# Mutations in a minibinder against a Burkholderiales decarboxylase

The target is a decarboxylase from Burkholderiales.

Target sequence: MSDAHTPLSGAAILDALKSAEIEYVISVPDLTTSDGVLRPLATDPQLKLLRVCREEEAIGICAGLLAGGKRAAILIQYTGFLASMNAIRAIAMEYRQPICMLVGLLFADAPEDPRQSANYGVNRMIPLIEAMGMPYRLARNTDEAAAIAPAITRAFDLSEPLTVLITRYPGA

Starting binder: MRFRMIEPEDDPRVQNLANMAIAVAYVGEPPSARSDDKYRLEVTQDEDGILTARLFQISDDGETEELIAEVQLEEVKD

In silico complex, binder last:
Amino acid sequence: MSDAHTPLSGAAILDALKSAEIEYVISVPDLTTSDGVLRPLATDPQLKLLRVCREEEAIGICAGLLAGGKRAAILIQYTGFLASMNAIRAIAMEYRQPICMLVGLLFADAPEDPRQSANYGVNRMIPLIEAMGMPYRLARNTDEAAAIAPAITRAFDLSEPLTVLITRYPGA
Amino acid sequence: MRFRMIEPEDDPRVQNLANMAIAVAYVGEPPSARSDDKYRLEVTQDEDGILTARLFQISDDGETEELIAEVQLEEVKD
Repeated sequence: MSDAHTPLSGAAILDALKSAEIEYVISVPDLTTSDGVLRPLATDPQLKLLRVCREEEAIGICAGLLAGGKRAAILIQYTGFLASMNAIRAIAMEYRQPICMLVGLLFADAPEDPRQSANYGVNRMIPLIEAMGMPYRLARNTDEAAAIAPAITRAFDLSEPLTVLITRYPGA
Repeated sequence: MRFRMIEPEDDPRVQNLANMAIAVAYVGEPPSARSDDKYRLEVTQDEDGILTARLFQISDDGETEELIAEVQLEEVKD
């Protein structure tokens, strides 16, 4: 059951990334739903923010960082996931790279179940992820945000991709 | 630090490999390699700064490798 006043803490997301030993977060320059995450991320002494021009580039960069001995996560919106599906198919799924994607769902109109969103792209995200065979989790509140740390660690240990759907706008 | 393909290619597999090579150059120092039981990524850099990235597919029995993508990149200076 959702609690309409339960916040989703951006700090909890950052703490989870650090607990999973993420060093780099790869994002795009103009994310609008990320003040609770991107702004504190830009000044965090432990996490390094890399900005790319197109989301599909982030997939290859994430895999290359791993080859260089560094853990990274991608922070994008659902439209960036959709724009990147061929790179996700090739690198995350076929090459079995532990690509960890934190995917914001704009509009936040169905935070408990994105399949109920009035936005077509948002309501298709879970079916598409499932059709790809991509492991995924929801982060609907602060407790679920904290729980992504062991999920990310497991994804790296098993060399498998992970998508975390962020269903609310994270707060400070 | 910007890189470009020496022989431009539209193939998404080559473009993905180029992005992997750039990231290795950014955070590590070639040569670098990563593999699992199915794929091996190799990135090297020569004395002129040219990056070469190779992706190999490893056979099911682990005894042979097939080169499935390769790209060379040079640094672009503005």

Nothing here is measured: the structures and the effects on binding all come from a prediction model.

## R34S

R34, in the binder's second strand, has no assignable partners, because the starting design is not reliably docked. Trimming it to serine is predicted to impair binding. The placement stays uncertain, and the start remains the running best.

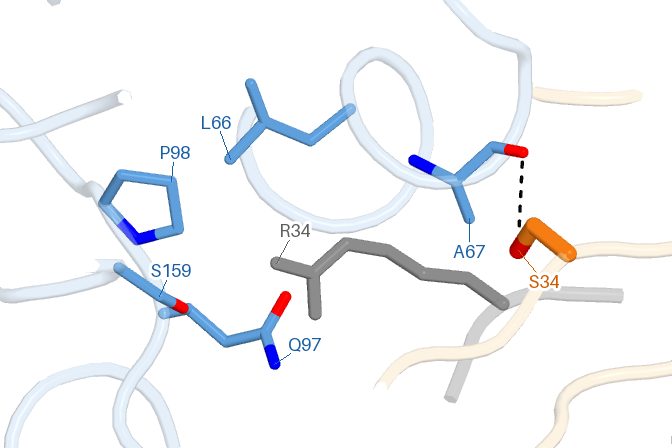
R34S near target L66, A67 and Q97, with the old side chain gray, the new one orange and target residues blue. Dashes in these pictures mark polar contacts in a single prediction; the text goes by what most predictions agree on, which may be fewer bonds.

## Y39E

Glutamate replaces the aromatic ring of binder Y39 in the third strand. This is predicted to impair binding, and neither model is settled enough to say why.

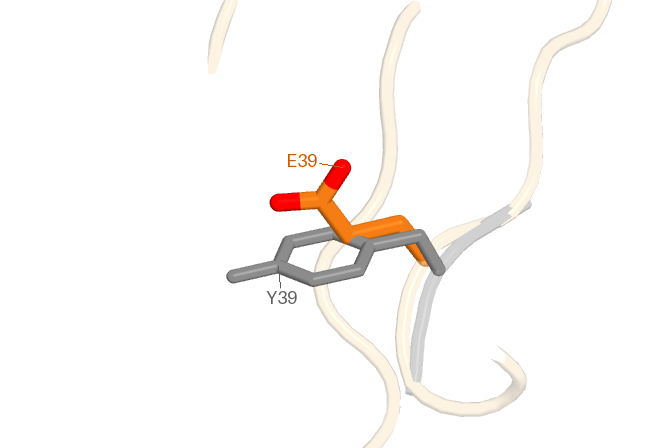
Y39E, with the old binder overlaid on the new pose and no target residue close enough to draw.

## A23W

In the binder's first helix, the methyl of A23 becomes a bulky indole. The mutation is predicted to impair binding. Crowding is conceivable, but the docking is too doubtful to show it.

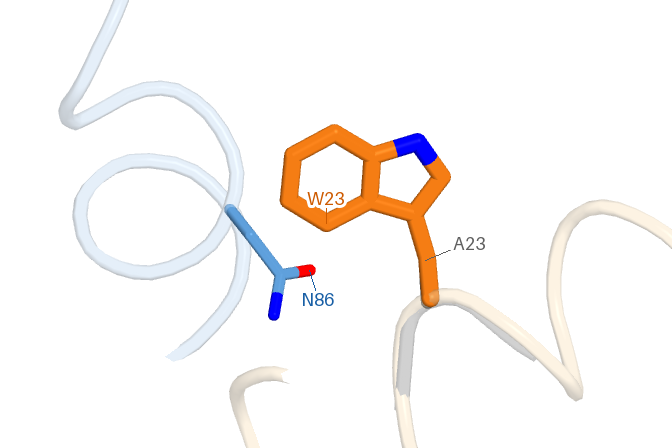
A23W near target N86, with the old binder overlaid on the new pose.

## N16F

Earlier in that helix, polar N16 becomes phenylalanine, a swap predicted to impair binding. No trustworthy contacts emerge to explain it.

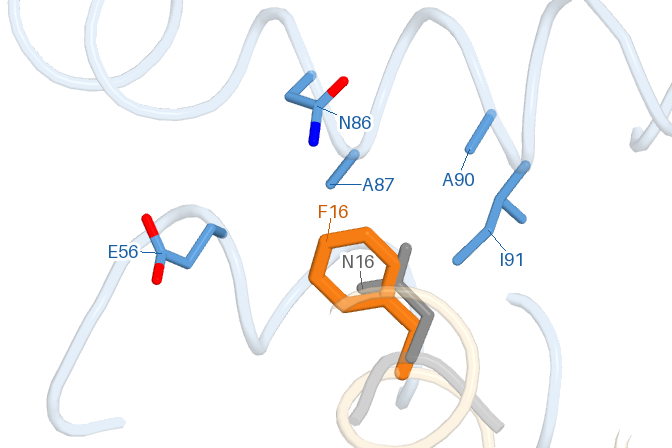
N16F with target E56, N86, A87, A90 and I91.

## V27D and Y39E

This variant puts acids at binder V27, in the helix, and Y39, in the third strand. Together they are predicted to impair binding. The placement remains unresolved, as does the aspartate's share of the loss.

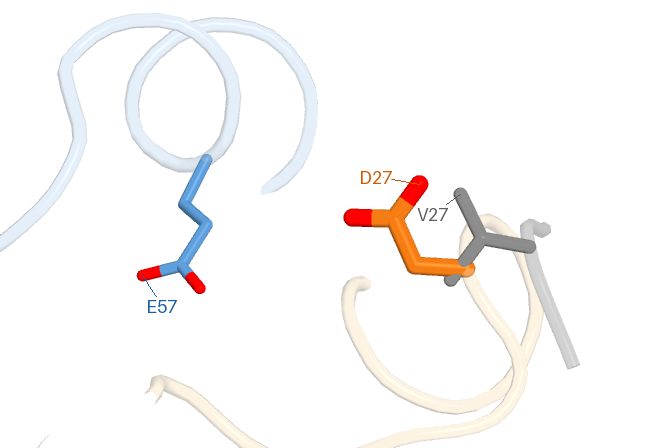
V27D near target E57, with the old binder superposed on the new pose.

## V24M

Branched V24 on the binder's helix gives way to a longer, flexible methionine. The change is predicted to impair binding, with no dependable interface to interpret.

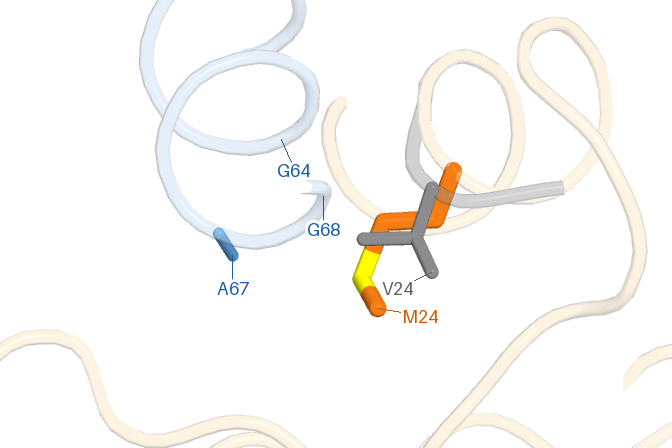
V24M beside target G64, A67 and G68.

## N19R and L41N

The binder's helix gains a charge at N19, while L41 in its third strand turns polar. The pair is predicted to impair binding. The docking stays ambiguous, and either mutation could be responsible.

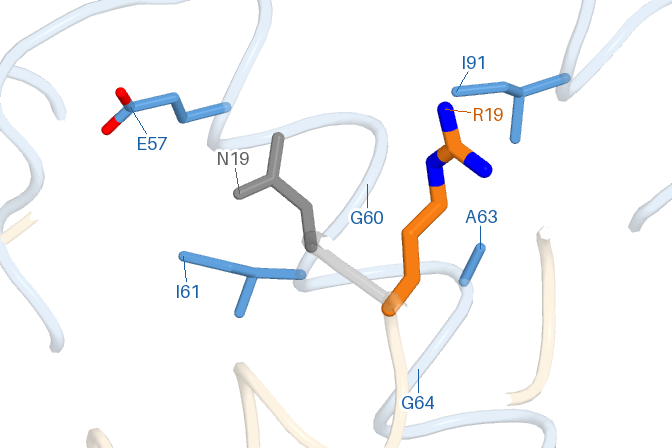
N19R among target E57, G60, I61 and neighbors.

## V27L

Leucine keeps binder position 27 hydrophobic and adds one carbon. It is predicted to impair binding, for reasons the uncertain model leaves open. The running best is still the start.

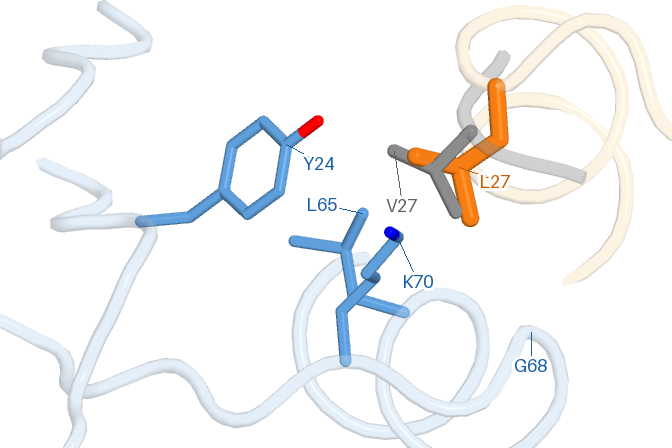
V27L with target Y24, L65, G68 and K70.

## A23G

Binder A23, with no established partners, loses its methyl. This is predicted to improve binding greatly, and the variant becomes the running best.

The binder now has a defined placement, with G23 just grazing target I61, G64 and L65. Glycine usually costs helix stability, but here it probably lets the binder's helix lie close against the target's. That would fit both alanine and tryptophan faring worse.

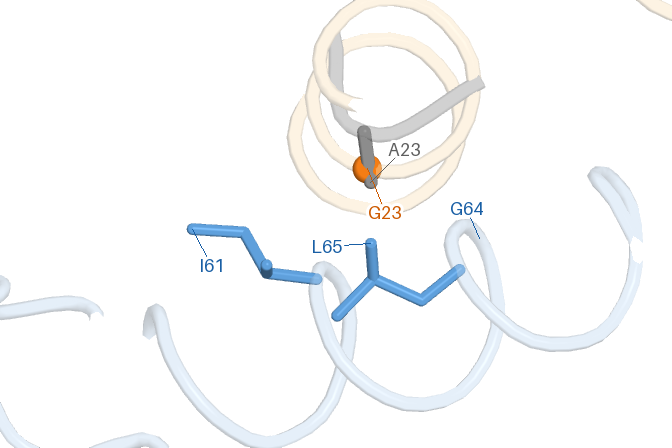
A23G opposite target I61, G64 and L65.

## P31V and D36G

Binder P31, in the second strand, has no consistent partner, while D36, in the following loop, forms a salt bridge with target R96. Changing them to valine and glycine is predicted to improve binding by a wide margin, and both are carried forward.

V31 rests against target A67, and G36 trades the salt bridge for a main-chain hydrogen bond with target Y95. Binder V27 gains contact with target L65, and binder S35 hydrogen-bonds to target Q97 and the Y95 backbone. Meanwhile, binder R34 lets go of target L66, A67 and Q97. Removing proline and adding glycine may let this segment settle differently, but neither mutation can be credited alone.

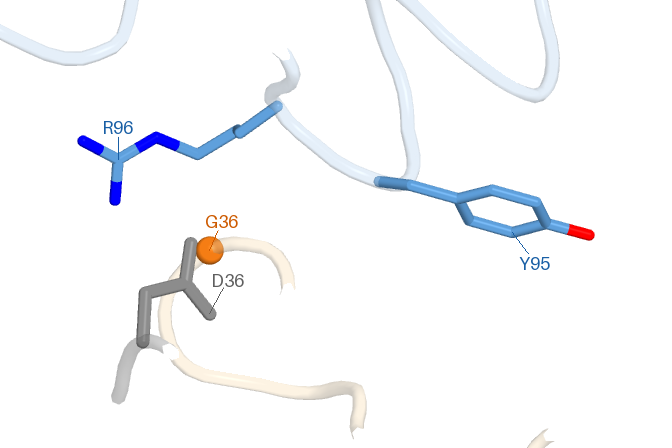
D36G beside target Y95 and R96.

## M20N

M20, on the binder's helix, lies against target G60, A63 and Y95. A shorter, polar asparagine is predicted to impair binding, so methionine stays.

N20 hydrogen-bonds to the backbone of target G60, but the packing goes, as do the hydrogen bonds from binder N19 to target I61 and from binder S35 to target Y95 and Q97. The new bond apparently cannot make up for a side chain that covers this nonpolar patch.

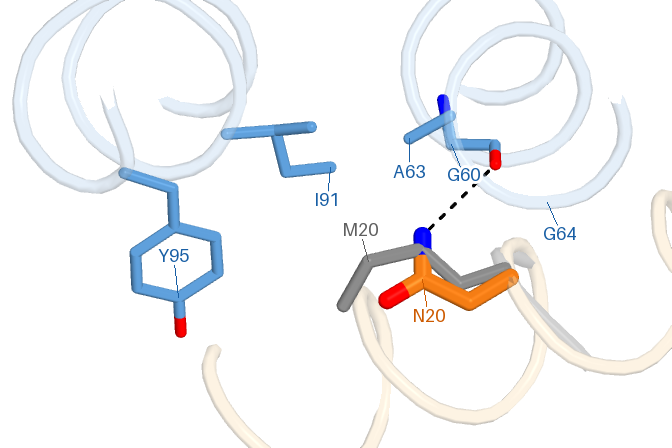
M20N with target G60, A63, G64, I91 and Y95.

## V24Y and V27T

On the binder's helix, V24 sits on target G64, and V27 meets target L65, G68 and K70. Substituting tyrosine and threonine is predicted to impair binding severely, and neither is kept.

Y24 reaches target G64 and G68, and T27 keeps valine's partners. However, binder V31 leaves target A67, and binder G36 loses its bond to target Y95. The ring may wedge the proteins apart, or threonine's hydroxyl may be poorly accommodated; the variant does not separate these effects.

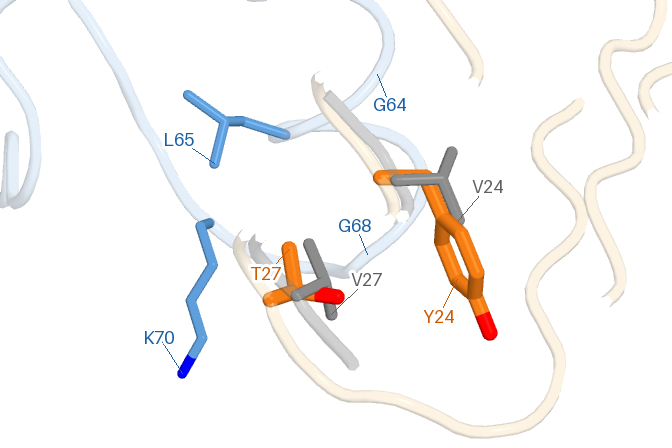
V24Y and V27T against target G64, L65, G68 and K70.

## N19I

Binder N19 packs from the helix against target E57 and G60, and shares a main-chain hydrogen bond with target I61. Isoleucine here is predicted to impair binding sharply, leaving the running best unchanged.

I19 retains the packing but loses the hydrogen bond. Since that bond joins backbone atoms, the effect is presumably indirect: a side chain branched near the backbone may shift the helix. A hydrophobic group may also suit the target's charged E57 less well than an amide.

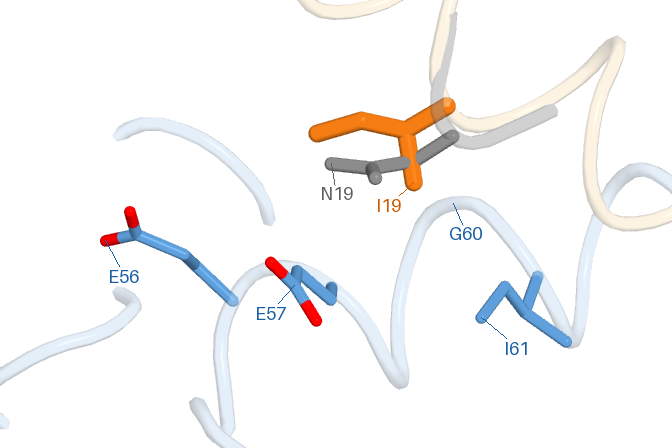
N19I near target E56, E57, G60 and I61.

## S35L

S35, in the binder's second strand, hydrogen-bonds to target Q97 and the backbone of target Y95. Replacing it with leucine is predicted to improve binding, and the mutation joins the running best.

L35 gives up those bonds and packs against the same residues, while binder M20 loses contact with target Y95. Covering this surface is probably worth more than hydrogen bonds for which water competes.

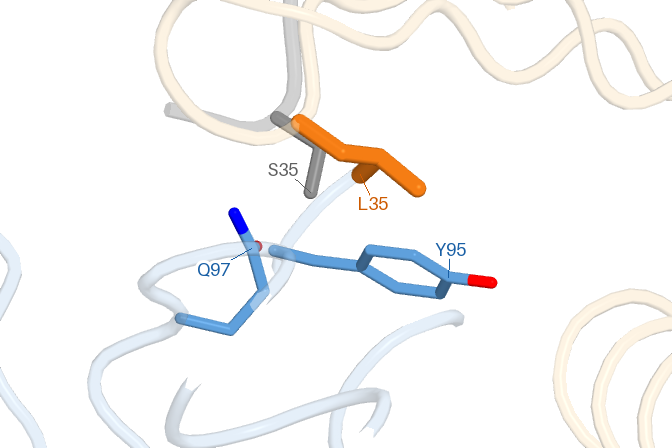
S35L beside target Y95 and Q97.

## Q15R

Q15, early in the binder's helix, only brushes target E56. With arginine there, predicted binding is essentially unchanged, so glutamine stays. R15 makes the same marginal contact, suggesting that the position is too peripheral for the opposite charges to pair usefully.

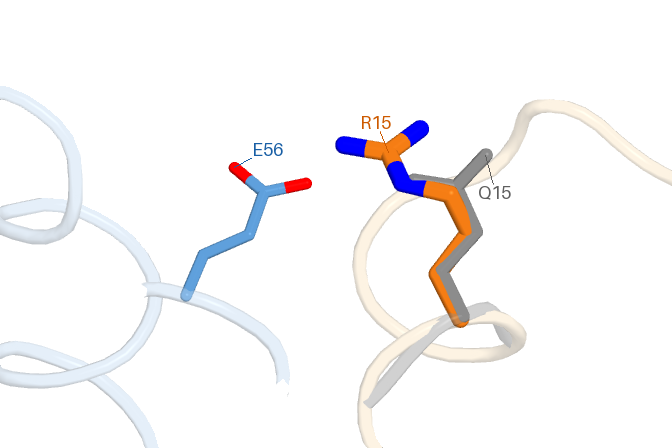
Q15R near target E56.

## The design with A23G, P31V, S35L and D36G

The best design overall carries these four mutations. Its interface is modelled confidently, and it is predicted to bind far better than the start.

Final binder: MRFRMIEPEDDPRVQNLANMAIGVAYVGEPVSARLGDKYRLEVTQDEDGILTARLFQISDDGETEELIAEVQLEEVKD

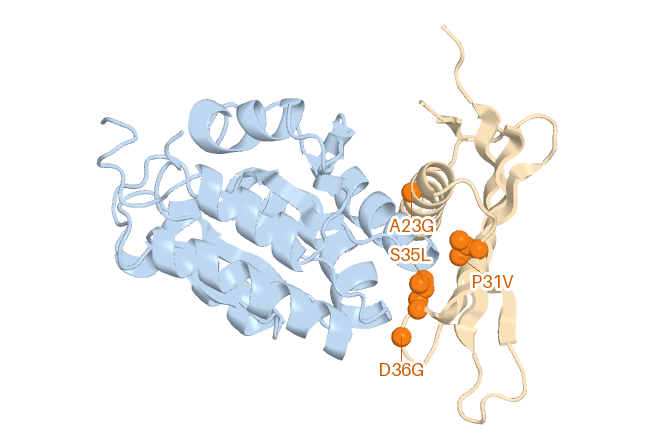
The final complex, with the target pale blue, the binder pale orange and side chains that differ from the start as orange spheres.

The predictions favor a binder helix lying close against the target's glycine-rich helix at G60, G64 and G68. On the binder, that means glycine at 23, asparagine at 19, methionine at 20 and compact valines at 24 and 27. Binder N16, I22 and Y26 extend the packing to target I91, I61 and L50, respectively.

Alongside the helix, they favor small hydrophobic side chains at binder 31 and 33 over target A67, leucine at 35 against target Y95 and Q97, and glycine at 36 for a backbone bond to Y95. Binder D37 forms a salt bridge with target R96, and binder Y39 leans on target Y95.

The models argue against extra bulk at binder 23, isoleucine at 19, a short polar residue at 20, and tyrosine at 24 combined with threonine at 27. Close fit appears to matter more here than keeping every salt bridge or side-chain hydrogen bond.